# Design review: an antibody Fv against a plasmid stabilization system protein

The target is a plasmid stabilization system protein from Verrucomicrobiota.

Target sequence: MKPIGVHAEAMEELADAMAFYESRAAGLGIDLQEKVDAAFARIQQSPEAWPPHKRGRFRKFFVERFPYVVFYLELPESILIVAIAHASRRPDYWTRRRVAE

Starting Fv: VH: DVQLQESGPSLVKPSQTLSLTCSVTGDSKSGGSLSWIRKFPGNRLEYMGYVNLNGEAYYNPSLKSRISITRDTSKNQYYLDLNSVTTEDTATYYCANLFLDYWGQGTLVTVSA VL: DIVLTQSPATLSVTPGNSVSLSCRASQSVSFFLHWYQQKSHESPRLLIKYVSIRASGIPSRFRGRGRGTRFRLSINSVETEDFGMYFCQQQKGSPWTFGGGTKLEIK

In silico complex, binder last:
């Protein structure tokens, strides 16, 4: 299995989301963390199994029970998580992120 | 941007309640949630718990019967109460934001007869 | 509780040399592993969050790596201001826990 890397801006998105949910209900941000971590594991196990995002190189994974989408790119030696995006955000705001590895 | 300052007594007698205040200034990035951590002599750090915007708290199970973390949003202050202290509770106490990005300066509390 | 074991307990180094600090978790913490520095008479300062992401204002000589149960903090070309305690911390399992620390001291 290829190692997973996470773009710094994607981890910041996750941290902000966790803080938001935890402030609303104790444990809810931890639940989000668990669902995103499970998404990473499923992506790592089968990186080709999830829907492509438009016509580009990116694929997407819908996070269970939360309105977040994990966008990722399979590279020759790794899998890069490029965004953990709230579904209501402007589409493709993250596509200019640096993905060179 | 955010400053955290612990205050309270530096000496507490065994069996009493240790009570500390964390005063917050500036814009909080953790949505109003605040954590407490302590550092024992010998450099052992222990996460104690947090309180969120709604006043809901999480406590480390090792402390759950003795600890209370509360807040007063009108004063932007957060409180730690630790009941029935012993000399083993001697430590430097810190407040920090929820995910421990920023820490206060810490206050040493000695529990001694 | 997830136990974080840091090694070595003390690391003596001449400024200008490079060092690597180890943190091992008793069970997987995924990417939820952070590194703190604490100098004498100061509060802890976040160095590295989520294994490898430097906190704001942290010099590039600090680098983190690892995944799951084994993590390392590297300090290239140690400067005199770097001496002090280094702690790893996990935020995957409840309760959140810290390692026992590594003291970085002048040789």
């Amino acid at each position: 299995m290829k190692p997973i890397g996470v773009h710094a801006e994607a981890m910041e998105e996750l941290a902000d989301a966790m803080a938001f949910y935890e402030s609303r209900a104790a444990g809810l941000g931890i639940d989000l963390q668990e669902k995103v971590d499970a998404a990473f594991a499923r992506i790592q196990q089968s990186p080709e199994a999830w829907p492509p995002h438009k016509r580009g190189r990116f694929r997407k994974f819908f996070v269970e029970r939360f309105p977040y989408v994990v966008f990722y790119l399979e590279l020759p030696e790794s899998i890069l998580i490029v965004a953990i995006a709230h579904a209501s955000r402007r589409p493709d705001y993250w596509t200019r992120r640096r993905v060179a590895e | 941007d955010v400053q955290l300052q612990e205050s309270g007594p530096s000496l507490v007698k065994p069996s009493q309640t240790l009570s500390l205040t964390c005063s917050v200034t500036g814009d909080s990035k953790s949505g109003g949630s605040l954590s407490w951590i302590r550092k024992f002599p010998g450099n052992r750090l222990e996460y104690m718990g947090y309180v969120n915007l709604n006043g809901e708290a999480y406590y480390n199970p090792s402390l759950k019967s003795r600890i209370s973390i509360t807040r007063d949003t009108s004063k932007n202050q957060y409180y730690l109460d630790l009941n029935s202290v012993t000399t083993e509770d001697t430590a430097t106490y810190y407040c920090a934001n929820l995910f421990l990005d920023y820490w206060g300066q810490g206050t040493l509390v000695t529990v001694s007869a | 509780d997830i136990v974080l074991t840091q090694s070595p307990a003390t690391l003596s180094v001449t400024p200008g040399n490079s060092v690597s600090l180890s943190c091992r978790a008793s069970q997987s913490v995924s990417f939820f592993l952070h590194w703190y520095q604490q100098k004498s008479h100061e509060s802890p300062r976040l160095l590295i969050k989520y294994v490898s992401i430097r906190a704001s204002g942290i010099p590039s000589r600090f680098r983190g790596r690892g995944r799951g149960t084994r993590f390392r903090l590297s300090i290239n070309s140690v400067e005199t201001e770097d001496f002090g305690m280094y702690f790893c911390q996990q935020q995957k399992g409840s309760p959140w826990t810290f390692g026992g620390g590594t003291k970085l001291e002048i040789k």

Every structure and binding outcome here is predicted, and none is measured.

## The heavy-chain loops and the Val6 patch

Trial 1 puts alanine in place of H:Asn54, which hydrogen-bonds to the backbone of Arg24. (H: and L: mark the binder's heavy and light chains, each numbered sequentially; target residues have no prefix.) Computed binding holds level, and the starting design remains the baseline. Alanine only grazes Ser23 and Arg24, so the lost bond seems dispensable.

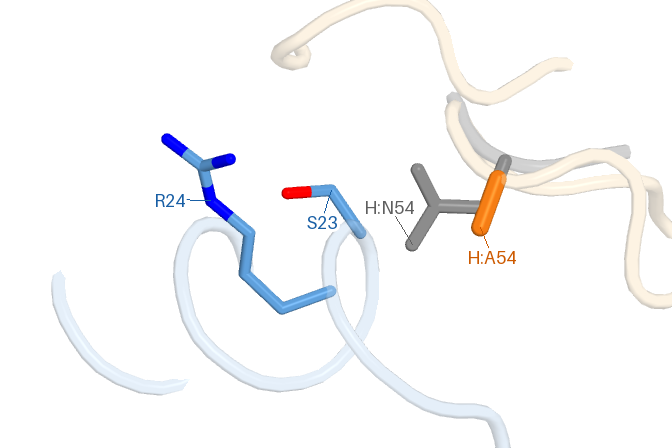
Alanine in place of H:Asn54 beside Ser23 and Arg24, with the old side chain gray, the new one orange and target residues blue. Each close-up shows one of several predicted models, with close polar atoms joined by dashes; the text follows the consensus of the predictions, so the two can differ.

Trial 2 combines phenylalanine in place of H:Leu98, which rests against Glu22, with methionine in place of L:Phe31, which covers Ile4, Val6 and Phe40. Computed binding goes up, and both changes enter the baseline. H:Phe98 keeps Glu22 and reaches Ile30, L:Met31 trades Ile4 for Met11, and L:Lys49 gains a salt bridge to Glu12. The larger ring and the flexible methionine may each improve hydrophobic fit, but this trial cannot separate them.

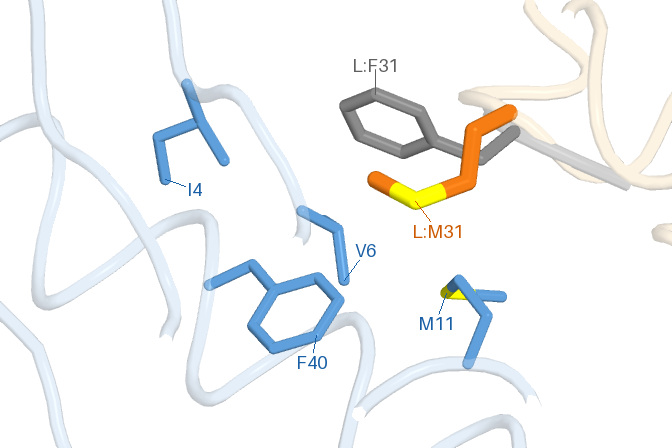
Methionine in place of L:Phe31, with Ile4, Val6, Met11 and Phe40.

Trial 3 tries lysine in place of H:Ser30, which just brushes Ala19. Computed binding is about the same, so the baseline stands. Lysine finds no lasting partner, which probably explains the lack of effect.

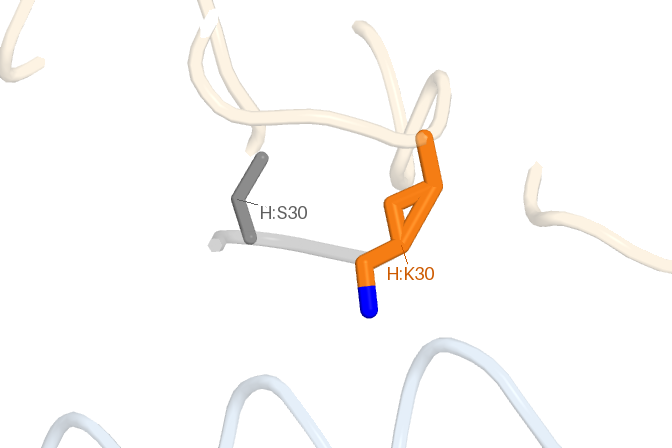
Lysine in place of H:Ser30, with the old binder overlaid on the new pose.

Trial 4 puts phenylalanine in place of the same H:Ser30, near Ala19. This time computed binding goes down, and serine stays. Like lysine, the ring makes no stable contact, so the contacts leave the difference unexplained.

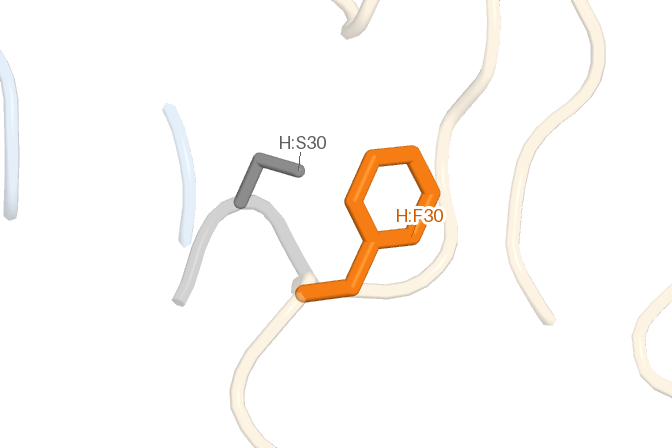
Phenylalanine in place of H:Ser30, with the old binder overlaid on the new pose.

## The Asp37 helix and the Ala26 loop

Trial 5 introduces valine in place of L:Phe32, whose ring lies against Gln33 and Asp37. Computed binding goes down sharply, and the change is dropped. The prediction no longer settles on a reliable pose. A short, branched side chain probably cannot cover the helix surface that the ring spans.

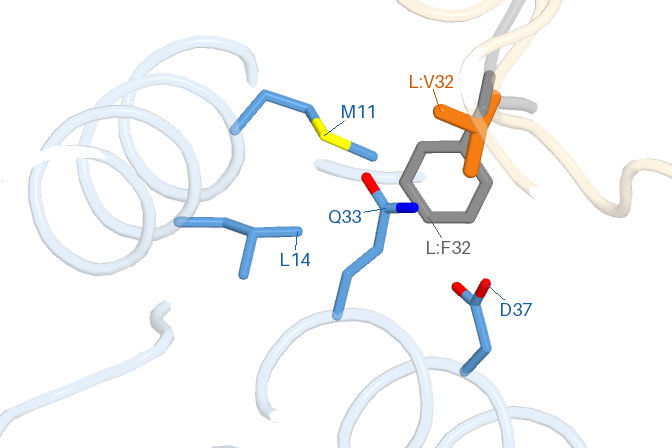
Valine in place of L:Phe32, with Met11, Leu14, Gln33 and Asp37.

Trial 6 sets tyrosine in place of both H:Phe99, which contacts Ala15, Met18 and Ala19, and L:Phe32, which contacts Gln33 and Asp37. The pair sends computed binding far down, and neither change is kept. H:Tyr99 loses Ala15, while L:Tyr32 adds Leu14 and a hydrogen bond to Asp37. Meanwhile L:Ser30 loses its own bond to Asp37, and H:Glu56 stops packing against Ala26. Either hydroxyl could be costly to bury or could displace existing contacts.

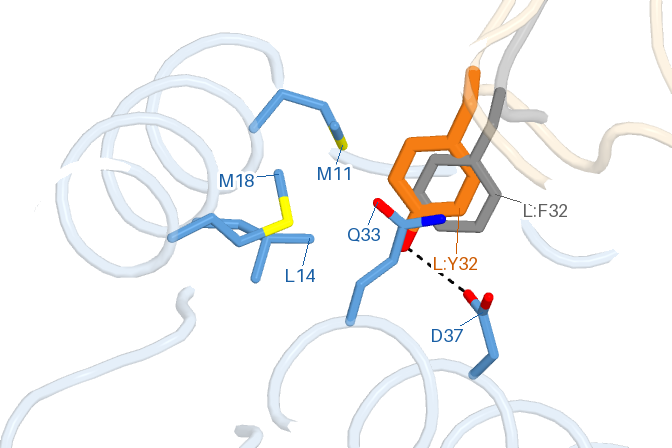
Tyrosine in place of L:Phe32, with Leu14, Gln33, Asp37 and nearby methionines.

Trial 7 tests tyrosine in place of H:Glu56, which lies against Ala26 and hydrogen-bonds to its backbone. Computed binding goes down, so glutamate remains. Tyrosine preserves the packing without the bond, suggesting that this loop favors a well-placed polar partner over aromatic bulk.

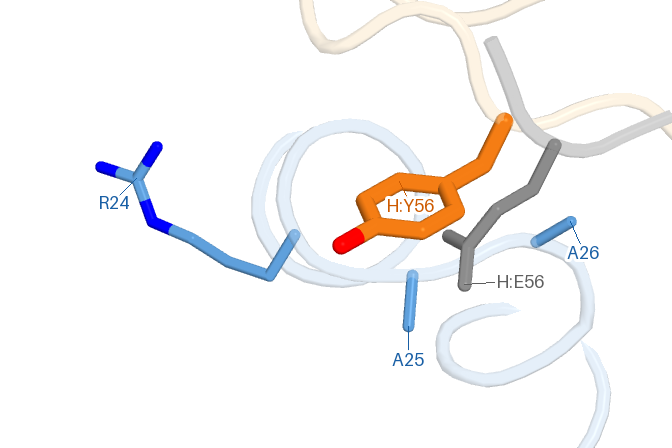
Tyrosine in place of H:Glu56, beside Arg24, Ala25 and Ala26.

Trial 8 puts glycine in place of L:Ser30, a hydrogen-bond partner of Asp37. Computed binding goes down steeply, and serine is retained. Glycine has no persistent contact; the missing hydroxyl and a floppier loop may both contribute.

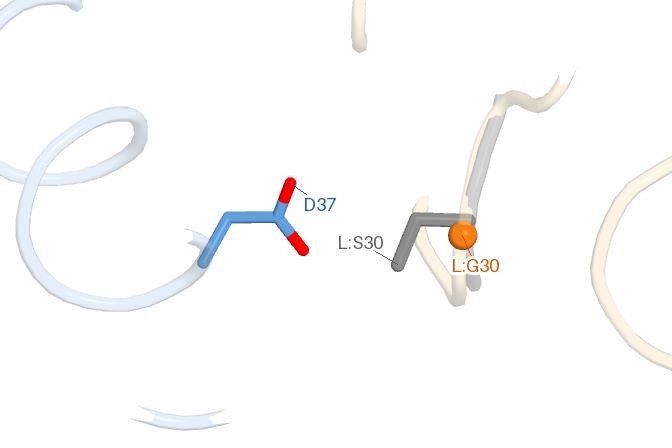
Glycine in place of L:Ser30, opposite Asp37.

Trial 9 alters the same Asp37 contact with arginine in place of L:Ser30. Computed binding goes down, though less than with glycine, and the baseline is unchanged. Arginine packs against Asp37 and forms a salt bridge with it, but packing is lost between H:Glu56 and Ala26 and between L:Met31 and Val6. Accommodating the long side chain may shift the Fv enough to outweigh the charge pairing.

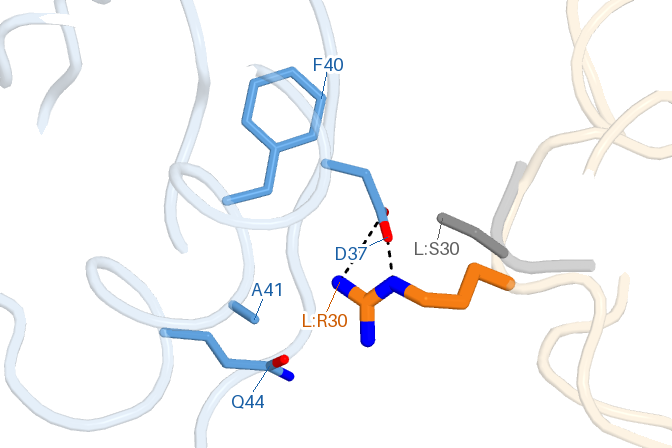
Arginine in place of L:Ser30, with Asp37, Phe40, Ala41 and Gln44.

## The heavy chain along Ala15 to Arg24

Trial 10 uses leucine in place of H:Phe99, which sits on Ala15, Met18 and Ala19. Computed binding goes up, and leucine joins the baseline. It keeps only Ala15, but H:Asn52 now packs against Ser23, and H:Leu53 forms a backbone-to-backbone hydrogen bond with that serine. The smaller side chain plausibly lets CDR-H2 settle onto the end of the helix.

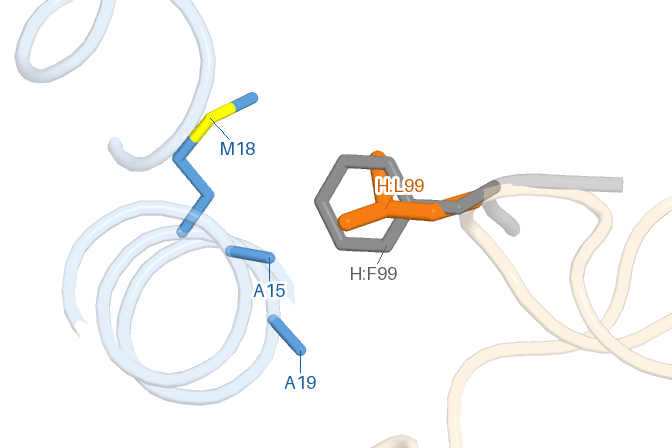
Leucine in place of H:Phe99, with Ala15, Met18 and Ala19.

Trial 11 puts lysine in place of H:Asn52, which touches Ser23 and bonds to the Glu22 backbone. Computed binding goes down a long way, and asparagine stays. Lysine lies against Ala26 instead, H:Leu53 loses its bond and packing with Ser23, and H:Asn54 loses its bond to Arg24. The compact amide appears to position its whole stretch of loop.

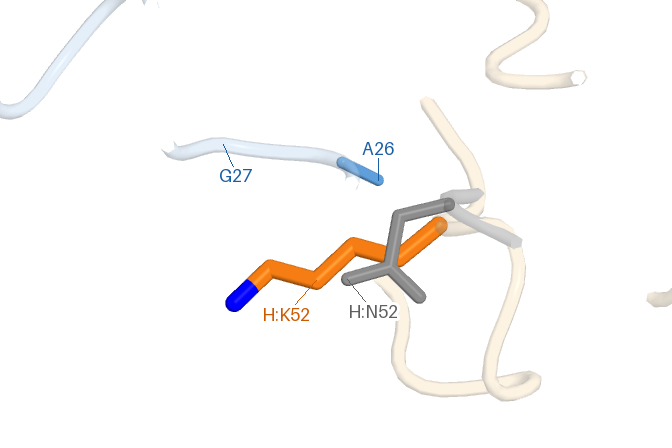
Lysine in place of H:Asn52 near Ala26 and Gly27, with the old binder overlaid on the new pose.

Trial 12 restores leucine in place of H:Phe98, which in this baseline contacts Glu22. The reversal takes computed binding down, so phenylalanine is kept. Leucine still meets Glu22 and H:Tyr50 gains Ala26, but the backbone bond between H:Leu53 and Ser23 disappears. This isolates a benefit of the ring in the current baseline, perhaps through supporting that bond.

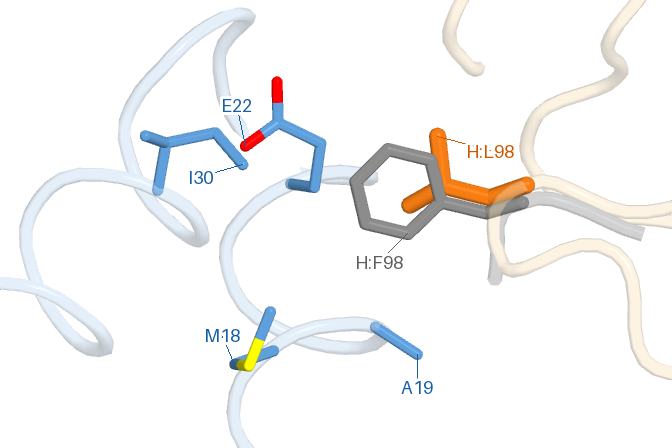
Leucine in place of H:Phe98, with Met18, Ala19, Glu22 and Ile30.

Trial 13 tries asparagine in place of H:Gly32, which has no regular target contact. Computed binding hardly moves, and glycine remains. Asparagine also stays clear of the target, which likely makes it tolerable.

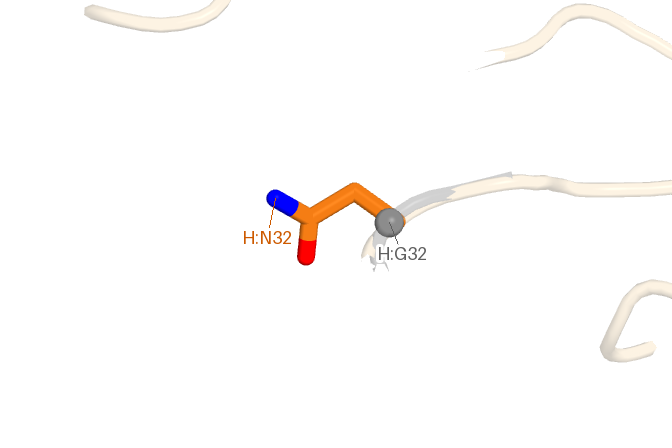
Asparagine in place of H:Gly32, with no target residue close enough to show.

Trial 14 sets aspartate in place of H:Asn54, the partner of the Arg24 backbone. Computed binding goes down, and the change is discarded. Aspartate only skims Ser23 and Arg24, and H:Leu53 loses its backbone bond to Ser23. Since alanine is tolerated in trial 1, the negative charge is a likelier cause than the missing amide, although the baselines differ.

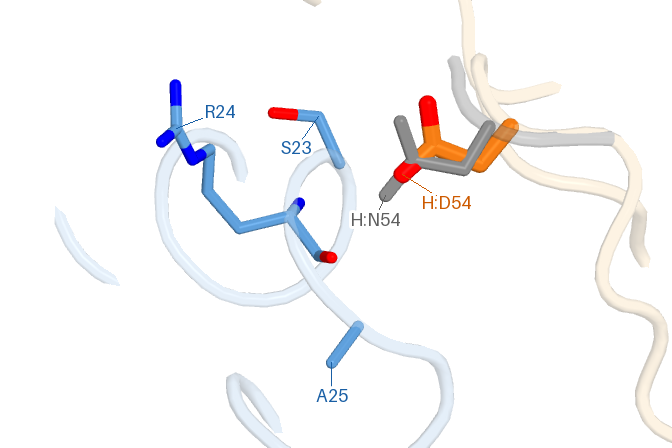
Aspartate in place of H:Asn54, beside Ser23, Arg24 and Ala25.

Trial 15 introduces serine in place of H:Gly31, which has no consistent contact in this baseline. With computed binding essentially unchanged, glycine stays. The added hydroxyl finds no steady target partner and so seems to offer nothing.

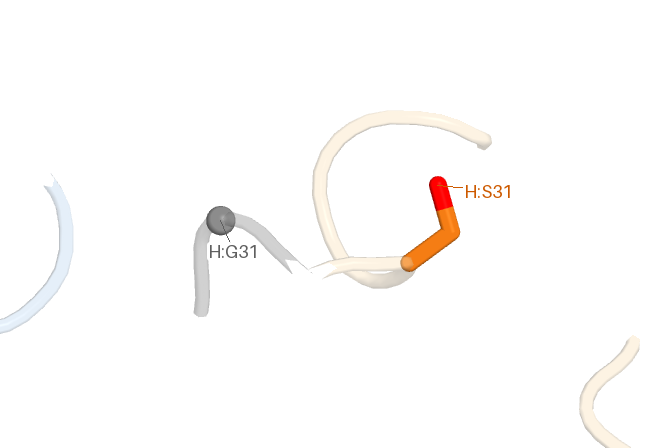
Serine in place of H:Gly31, with the old binder overlaid on the new pose.

## Around Ser23, Glu12 and Ala15

Trial 16 pairs valine in place of H:Leu53, which packs against Ser23 and bonds to its backbone, with aspartate in place of L:Lys49, the framework residue salt-bridged to Glu12. Computed binding goes down heavily, and both changes are dropped. Valine still touches Ser23 but lacks the backbone bond, H:Asn52 loses its Ser23 packing, and the salt bridge is gone. Repulsion from Glu12, a loosened CDR-H2 or both could be responsible.

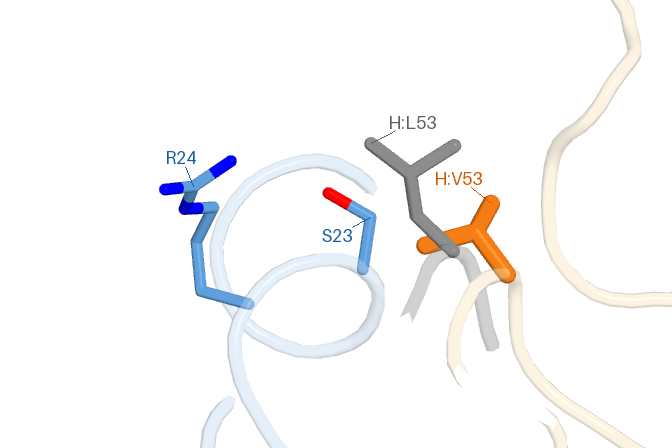
Valine in place of H:Leu53, beside Ser23 and Arg24.

Trial 17 puts valine in place of H:Ser33, which scarcely reaches Glu22 and Ser23. Computed binding goes up, making this the new baseline. Valine packs against Ser23, H:Leu53 gains Arg24, and H:Phe98 gains Met18 and Ala19. A small nonpolar branch probably fills a gap and seats the neighboring loops more closely.

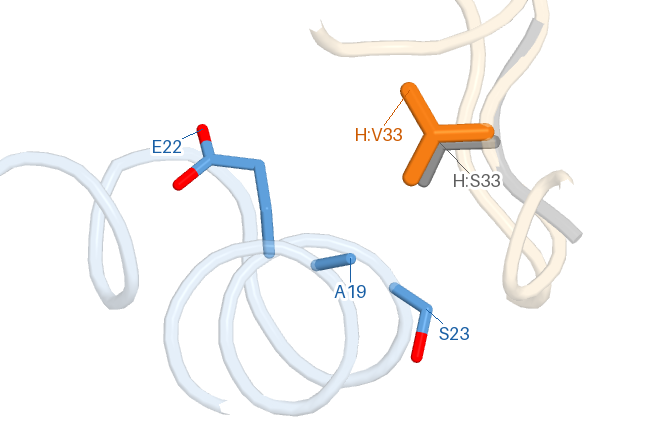
Valine in place of H:Ser33, with Ala19, Glu22 and Ser23.

Trial 18 combines valine in place of H:Gly31, whose backbone now hydrogen-bonds to Ser23, with aspartate in place of H:Leu99, which rests on Ala15. Computed binding goes down, and neither is adopted. H:Val31 has no stable contact, H:Asp99 only brushes Ala15, and H:Leu53 loses Arg24, although L:Tyr50 picks up Ala15. A charge beside nonpolar surface and the lost backbone bond are both plausible costs, and their shares are unknown.

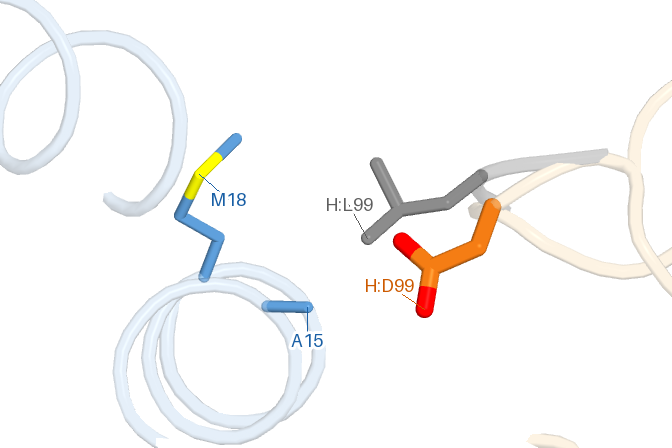
Aspartate in place of H:Leu99, with Ala15 and Met18.

## The whole interface

The best design is the baseline from trial 17, carrying H:Val33, H:Phe98, H:Leu99 and L:Met31. Its computed binding is far above that of the start, and its interface is predicted with confidence.

Final Fv: VH: DVQLQESGPSLVKPSQTLSLTCSVTGDSKSGGVLSWIRKFPGNRLEYMGYVNLNGEAYYNPSLKSRISITRDTSKNQYYLDLNSVTTEDTATYYCANFLLDYWGQGTLVTVSA VL: DIVLTQSPATLSVTPGNSVSLSCRASQSVSMFLHWYQQKSHESPRLLIKYVSIRASGIPSRFRGRGRGTRFRLSINSVETEDFGMYFCQQQKGSPWTFGGGTKLEIK

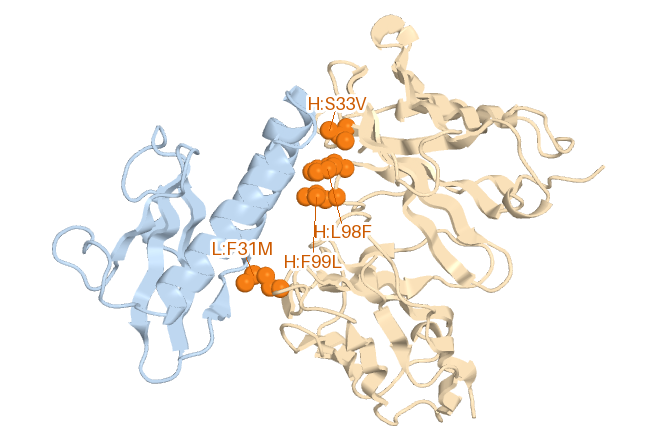
The final complex, with the target pale blue, the binder pale orange and side chains that differ from the start as orange spheres.

The predictions favor a close heavy-chain fit from Glu22 to Ala26. Here H:Asn52 and H:Glu56 supply polar groups for the target backbone, while H:Val33 and H:Leu53 provide nonpolar packing around Ser23. The backbone bond from H:Leu53 is worth watching, because computed binding goes down in every trial that loses it. Along the adjoining helix, the favored pairing is an aromatic ring at H:98 and the smaller leucine at H:99.

On the light chain, the predictions favor a small hydrogen-bond donor at L:30 and phenylalanine at L:32, both facing Asp37. The best design also has L:Met31 on the hydrophobic patch and L:Lys49 opposite Glu12, though neither is tested alone.

The models argue against long basic residues at H:52 and L:30, shrinking L:Ser30 or L:Phe32, phenylalanine at H:30, tyrosine at H:56 and aspartate at H:54. Aspartate at L:49 or H:99 and tyrosine at L:32 or H:99 are suspect from paired changes only. A new salt bridge or hydrogen bond does not by itself raise computed binding, so each change is best judged by what it preserves across the whole interface.